A protein surface that mixes aromatic rings with positive charges poses a double problem for a binder, which must cover the rings with nonpolar atoms while leaving the charged groups with polar partners or water. The site considered here, on a ketosteroid isomerase homolog from Vibrionaceae, was of this kind, and the binder was a helical miniprotein of 85 residues. All structures and binding effects described below were computed, and none was measured.

Target sequence: MLTLLNNQFFKLTASFFLLFSSYVSASQQIWPTFQDPVAQVRSASTAFQSTFNQKDADGLGVFYAKTATLKLDQSLPAHYRSNIVEAWRAGFEQGVEHLQLEIIEIKRTGFRKVVEAGNYVLTINTPNGPIEQTGTYTVGWRVHPFGVKPPKIIFDFVNAN

Starting binder sequence: SLLAALAEGSVSPEERRRIYEEEDIMPEELDALLEALRRGVESSPALRSFLAPSSSALDAIRALDDDGNEELDETVFAAIRELSQ

The two are predicted to dock like this:
Amino acid sequence: MLTLLNNQFFKLTASFFLLFSSYVSASQQIWPTFQDPVAQVRSASTAFQSTFNQKDADGLGVFYAKTATLKLDQSLPAHYRSNIVEAWRAGFEQGVEHLQLEIIEIKRTGFRKVVEAGNYVLTINTPNGPIEQTGTYTVGWRVHPFGVKPPKIIFDFVNAN
Amino acid sequence: SLLAALAEGSVSPEERRRIYEEEDIMPEELDALLEALRRGVESSPALRSFLAPSSSALDAIRALDDDGNEELDETVFAAIRELSQ
């Protein structure tokens, strides 16, 4: 009788585990949490500005796609993340001190594309004291479909006043 | 065909690897995206027509990036949002 009870308990336990395991597997199909692309870009733009204001050129690289383009006003474009990082590093070494962004528009323009446009004020320390450069910017962001990773800048176009 | 692969859940491991490596779409995102596309095709003749010429999921994703069609994009995003609940 004990051997029979142990076999029944084991069979019931195994059956319950198999059913529970199957049920849990089916009910555990978890898709990534969706995050609104415009909200993602707004958050990333804020973080970019904060990182910029720490003068963290390497940290700014995190925001750029590997193949991104930075075009600063009349300068030749900087292509690729590594060249963009060195462009910002050189800027910080030359007295670039503070960036303030005024976001005018963030708009989804494609499946994985968001465009941010706005105004900027760049404070630059010079031997003759601080100066302000103002202008407009247009940044093209690539977003992830579900937002599992931060968006990346694919182009960053700046026009000085 | 891409539509058949979507219906059957049969986008190949090699194609999935290329999508991750070339487009930086993470594996868990890609599974969810492919399901969103399958549902979108079932509910939207426009999305079905858009994807019908595509020979691969990679080509379809790139075409979706460039389509400029708010209705198509919203169809896909609506399916994505529903999956995420």

Most of the site lay in target loops, which presented Trp31, Phe34, Phe111 and Phe146 near Arg112, His144 and Lys149, while strands contributed Arg108 and Lys113. In the starting model, helices 3 and 6 of the binder covered the aromatic residues, and acidic side chains in and around helices 2, 5 and 6 met the basic ones. Each variant was made from the best design so far and compared with it.

Mutating valine 76 to isoleucine together with phenylalanine 77 to tryptophan, both in binder helix 6, was predicted to enhance engagement with the target. Ile76 rested on the target's Phe111, as valine had. Trp77 kept the phenylalanine's contacts with target Phe34, Pro37, Arg108 and Phe111, reached further to Val143 and Pro145, and hydrogen-bonded to the Phe111 backbone. The larger indole, with its NH donor, offered a plausible explanation, although the mutations were not separated. Both were carried forward.

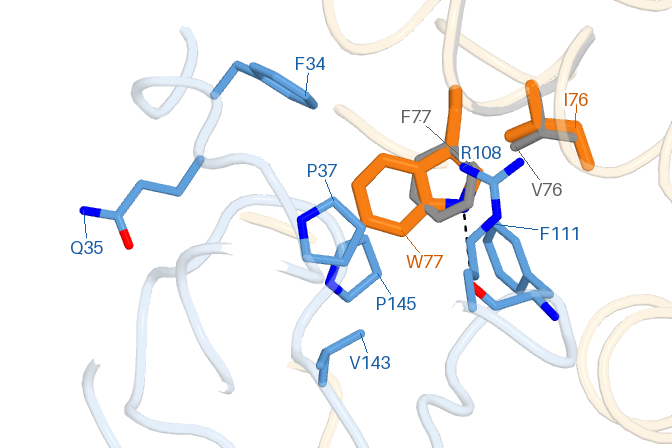
Valine 76 to isoleucine and phenylalanine 77 to tryptophan near target Phe34, Arg108 and Phe111, with old side chains gray, new ones orange and target residues blue. Here and below, any dashes link polar atoms that lie close in one sampled model; only those that persist from model to model count as bonds in the text.

The model suggested that glutamate 74 to aspartate, also in helix 6, left affinity about where it was. Either acid formed a salt bridge with the target's Arg108, so this pairing apparently tolerated a shorter side chain. The mutation was not retained.

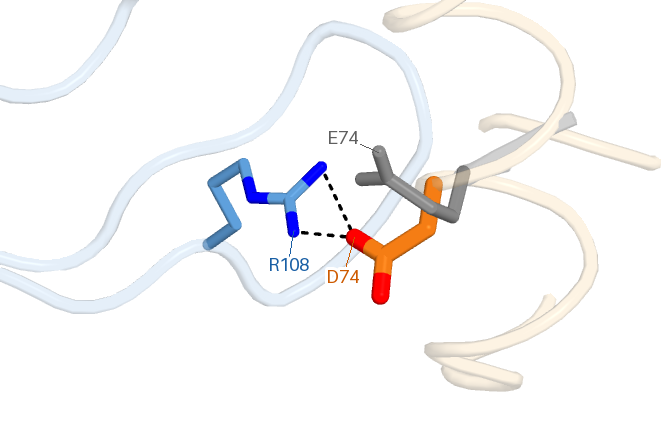
Glutamate 74 to aspartate beside target Arg108.

Glutamate 29 to lysine in helix 3, combined with aspartate 73 to asparagine in helix 6, greatly weakened predicted binding. The binder's Glu29 had hydrogen-bonded to target His144 and lain against Phe146 and Val148, while its Asp73 had touched Phe111 and hydrogen-bonded to that residue's backbone. The variant could not be placed reliably on the target. Losing acidic groups and adding a positive one probably suited this basic surface poorly, and the pair was discarded.

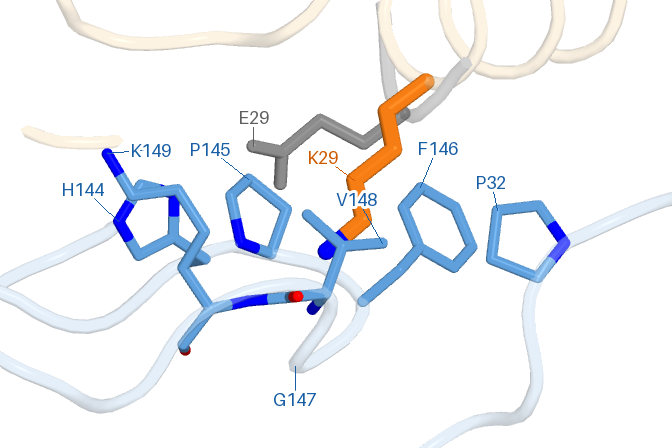
Glutamate 29 to lysine, superimposed on the earlier design's pose, near target His144, Phe146 and Val148.

With leucine 64 changed to alanine in helix 5 and leucine 83 to methionine in helix 6, engagement was expected to be severely impaired. These binder leucines had covered the target's Phe111 and Trp31, respectively, and no dependable binding geometry emerged without them. Alanine offers much less nonpolar surface and methionine is more flexible, but the loss could not be assigned to either.

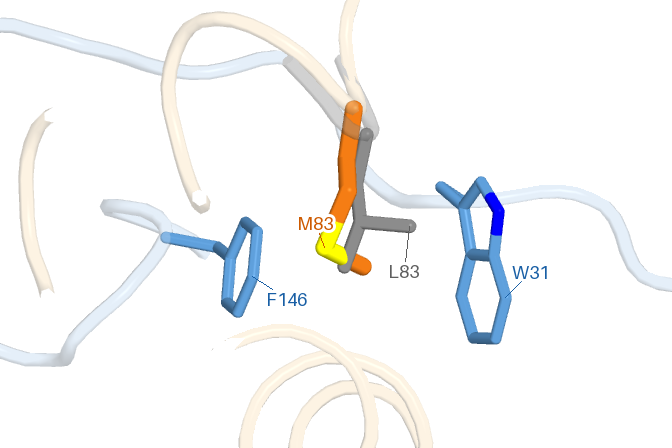
Leucine 83 to methionine near target Trp31 and Phe146.

Glutamate 29 to leucine, paired with arginine 81 to serine in helix 6, left modelled affinity far lower than before. The position of the binder again became uncertain. Leucine could not reproduce the hydrogen bond from Glu29 to the target's His144, and serine was probably too short to lie against target Phe34 as Arg81 had. Either might have been responsible.

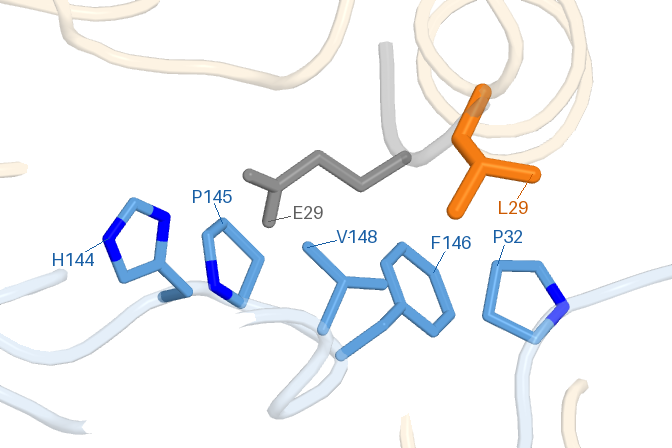
Glutamate 29 to leucine, overlaid on the earlier design's pose, near target His144, Phe146 and Val148.

Aspartate 24 to glycine, in the loop after binder helix 2, together with alanine 32 to glutamate in helix 3, sharply weakened computed binding. Asp24 had formed a salt bridge with target Lys149 and a backbone hydrogen bond to His144, and Ala32 had nestled against target Trp31, Pro32 and Phe146. The variant yielded no trustworthy complex. Glycine may have loosened the loop, and glutamate may have forced bulk and charge into a nonpolar recess.

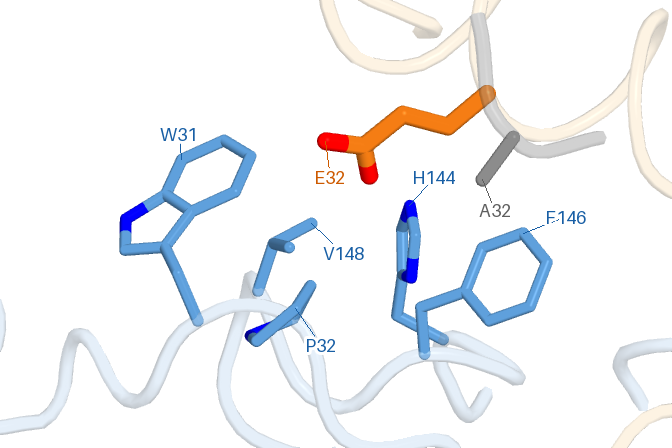
Alanine 32 to glutamate near target Trp31, Pro32 and Phe146.

When the binder took on glutamate 29 to lysine alone, its predicted engagement was severely impaired, and its placement remained unresolved. This mutation was therefore sufficient without the change at position 73. Since neither lysine nor leucine had appeared in a well-defined complex, the likely requirement was a side chain able to accept hydrogen bonds from the target loop around His144.

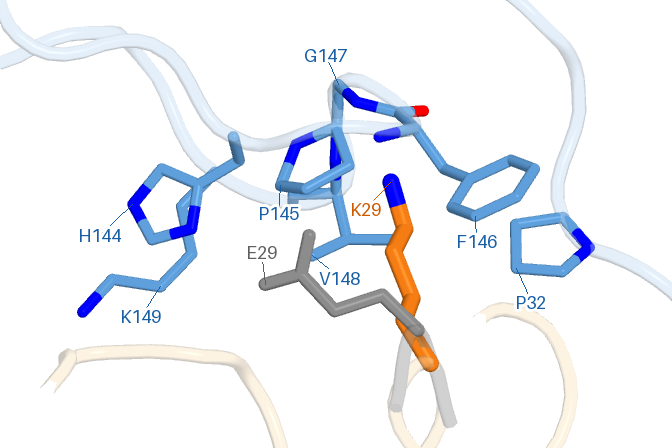
Glutamate 29 to lysine, set on the earlier design's pose, beside the target loop from His144 to Lys149.

The model suggested that methionine 26 to leucine, in the loop before helix 3, combined with alanine 32 to glutamate, left affinity much lower. The binder's Met26 had leaned on target Val148 and Lys149, but the new contacts could not be established. Glutamate at position 32 was common to this and an earlier unfavorable variant, which implicated crowding near the target's Trp31, although that mutation was never tested alone.

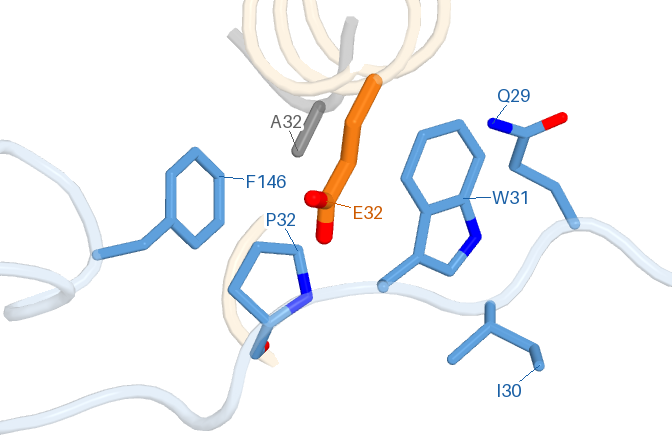
Alanine 32 to glutamate, superimposed on the earlier design's pose, near target Trp31, Pro32 and Phe146.

Methionine 26 to glutamate improved predicted binding. The new side chain still lay along the target's Val148 and Lys149 and added a salt bridge to the lysine. Its methylene groups evidently preserved the packing while its carboxylate supplied a complementary charge. Elsewhere, binder Leu83 gained contact with target Phe146, and binder Ser84 drew away from Thr33. Glu26 joined Ile76 and Trp77 in the best design so far.

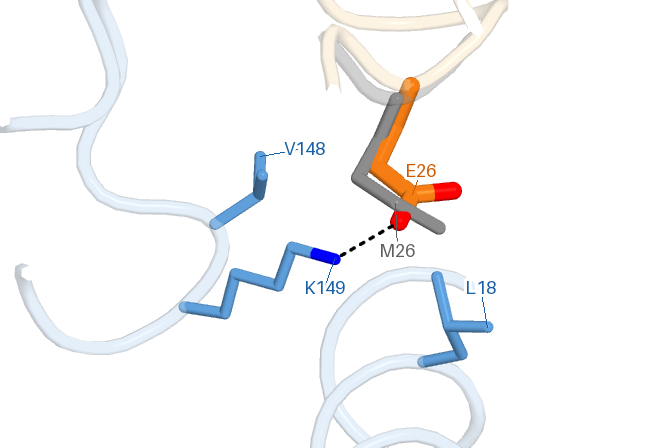
Methionine 26 to glutamate near target Val148 and Lys149, with the old binder laid onto the new pose.

On introducing aspartate 24 to glycine with aspartate 67 to glutamate in helix 5, engagement was expected to be greatly impaired. Binder Gly24 only grazed the target's His144, and both the backbone hydrogen bond to it and the salt bridge to Lys149 were gone. Position 67 made no lasting target contact with either acid. The glycine was thus the likelier cause, consistent with the earlier variant that contained it.

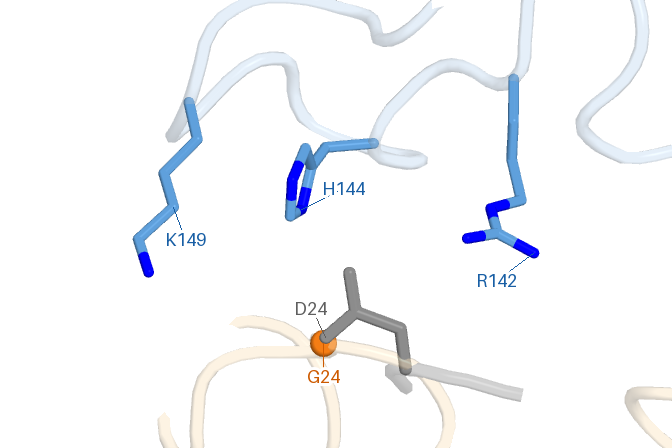
Aspartate 24 to glycine near target Arg142, His144 and Lys149.

Proline 53 to threonine in helix 4, together with isoleucine 80 to methionine in helix 6, left modelled affinity higher than before. Position 53 stayed clear of the interface, and Met80 touched the same target residues as isoleucine had: Phe34, Phe111, Pro145 and Phe146. Binder Ile25 gained contact with target Pro145, while binder Asp73 lost Gly110. Flexible methionine may have fitted better among the rings, or replacing proline may have relaxed helix 4, but the contacts did not settle the matter. Both mutations were carried forward.

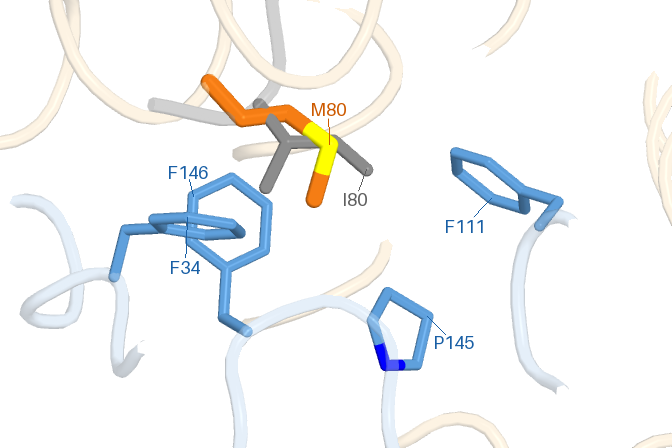
Isoleucine 80 to methionine among target Phe34, Phe111, Pro145 and Phe146.

Aspartate 66 to asparagine, in helix 5, weakened computed binding. Although binder Asp66 had paired with target Lys113 in the starting model, neither it nor asparagine held a persistent contact at this stage. Binder Asp24 even gained a salt bridge to target Arg142. The contacts did not explain the decline, though reduced long-range attraction to the basic site was a possibility.

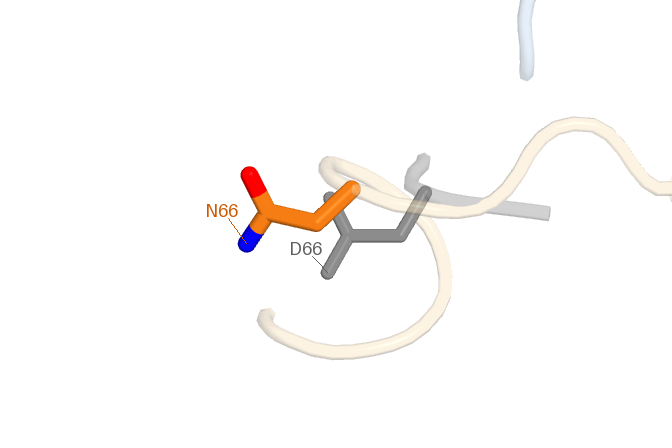
Aspartate 66 to asparagine, with no target residue near enough to draw.

If the binder took on leucine 3 to alanine in helix 1, its engagement was predicted to be severely impaired. Neither residue had a stable contact with the target. Binder Glu29 lost its hydrogen bond to the backbone of target Phe146, while contacts appeared elsewhere, including a salt bridge from binder Asp66 to target Lys113. So large an effect from a distance suggested, without proving, that Leu3 supported the binder's own fold.

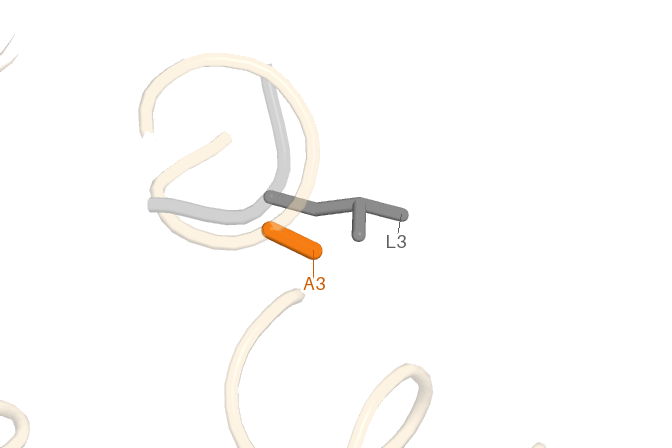
Leucine 3 to alanine, with the old binder laid onto the new pose and no target residue near enough to draw.

The model suggested that leucine 33 to isoleucine in helix 3, with isoleucine 61 to tyrosine in helix 5, lowered affinity. Binder residue 33 moved from the target's Phe111 to Pro145. Whereas Ile61 had merely brushed target Arg112, Tyr61 hydrogen-bonded to it and lay against both it and Phe111. The backbone bond of binder Asp24 switched from His144 to Arg112, and binder Glu23 and Asp65 lost their salt bridges to that arginine. The new contacts thus seemed to come at the expense of existing ones.

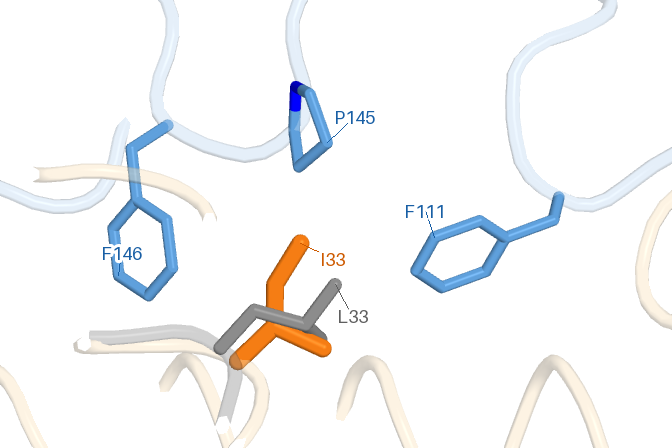
Leucine 33 to isoleucine near target Phe111, Pro145 and Phe146.

Glutamate 15 to aspartate in helix 2, combined with isoleucine 61 to tyrosine, had essentially no effect on predicted binding. Position 15 lay outside the interface. Tyr61 again hydrogen-bonded to the target's Arg112, and binder Asp65 gained a salt bridge to Arg142. However, binder Glu23 lost its salt bridge to Arg112, and binder Asp24 gave up its bonds to His144 and Lys149 for a backbone bond to Arg112. Gains and losses apparently balanced, and the pair was not adopted.

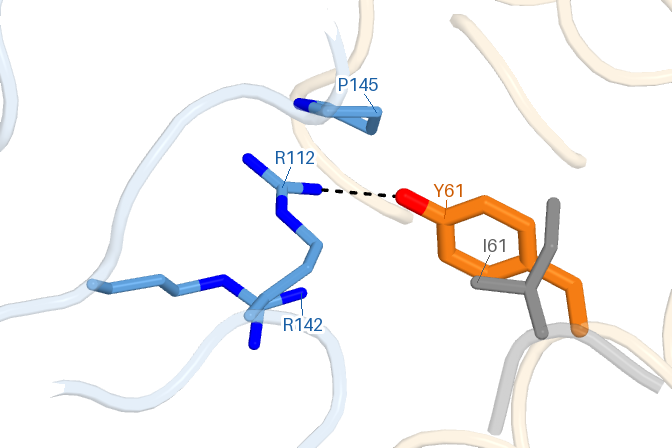
Isoleucine 61 to tyrosine near target Arg112, Arg142 and Pro145.

With glutamate 15 to aspartate and leucine 33 to isoleucine together, engagement was expected to be impaired. Asp15 remained off the interface, and Ile33 kept the leucine's contact with target Phe111 while adding Pro145. Yet the binder's Asp24, Ile25 and Glu29 lost interactions with target His144, Pro145 and the Phe146 backbone, respectively. Isoleucine was shared by the two weaker variants among these overlapping pairs, suggesting that its β-branched shape disturbed the fit against this target loop.

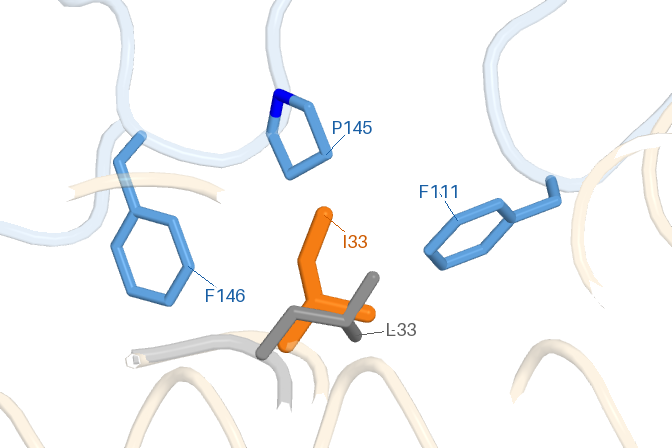
Leucine 33 to isoleucine beside target Phe111, Pro145 and Phe146.

Alanine 4 to glutamate, in helix 1, left modelled affinity roughly where it was. Neither side chain engaged the target. Binder Asp24 exchanged target Lys149 for Arg142, and binder Ser84 lost its packing against Phe34. Extra negative charge at this remote position brought no evident advantage, and the mutation was set aside.

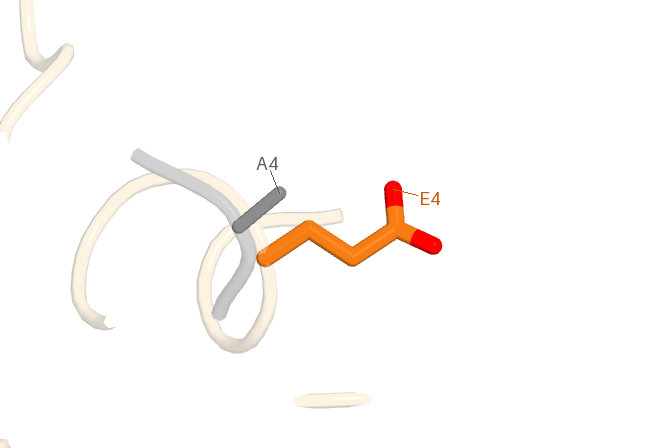
Alanine 4 to glutamate, with no target residue near enough to draw.

The best design overall therefore carried Glu26, Thr53, Ile76, Trp77 and Met80. It was predicted to bind far better than the starting design, with a confidently modelled interface, although the hydrogen bond first seen from Trp77 was no longer present.

Final binder sequence: SLLAALAEGSVSPEERRRIYEEEDIEPEELDALLEALRRGVESSPALRSFLATSSSALDAIRALDDDGNEELDETIWAAMRELSQ

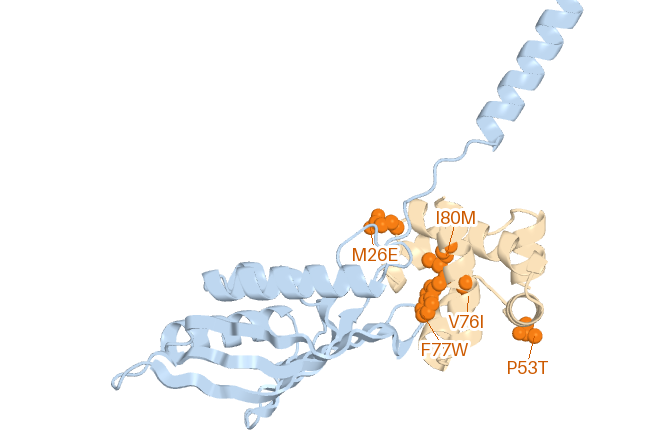
The final complex, with the target pale blue, the binder pale orange and side chains that differ from the start as orange spheres.

Taken together, the predictions favored a nonpolar center bordered by acids. The target's Phe34, Phe111 and Phe146 were best covered by tryptophan at binder position 77 and methionine at 80, supported by isoleucine at 76 and leucines at 33 and 64. Target Trp31 was met by a small alanine at 32 and leucine at 83, while binder Ser84 bonded to the backbone of target Pro32 and Phe34. These preferences rested largely on paired mutations or modelled contacts. Single mutations gave firmer support for glutamate at binder position 29, which ultimately bonded to the backbone of target Phe146 and Gly147, and at 26, facing Lys149. Binder Asp24 also paired with Lys149, and Glu23 and Asp65 with Arg112. The predictions argued against lysine at 29, shortening Leu3 or neutralizing Asp66, even though the latter residues lay outside the final interface, and more tentatively against leucine at 29, glycine at 24, glutamate at 32 and isoleucine at 33.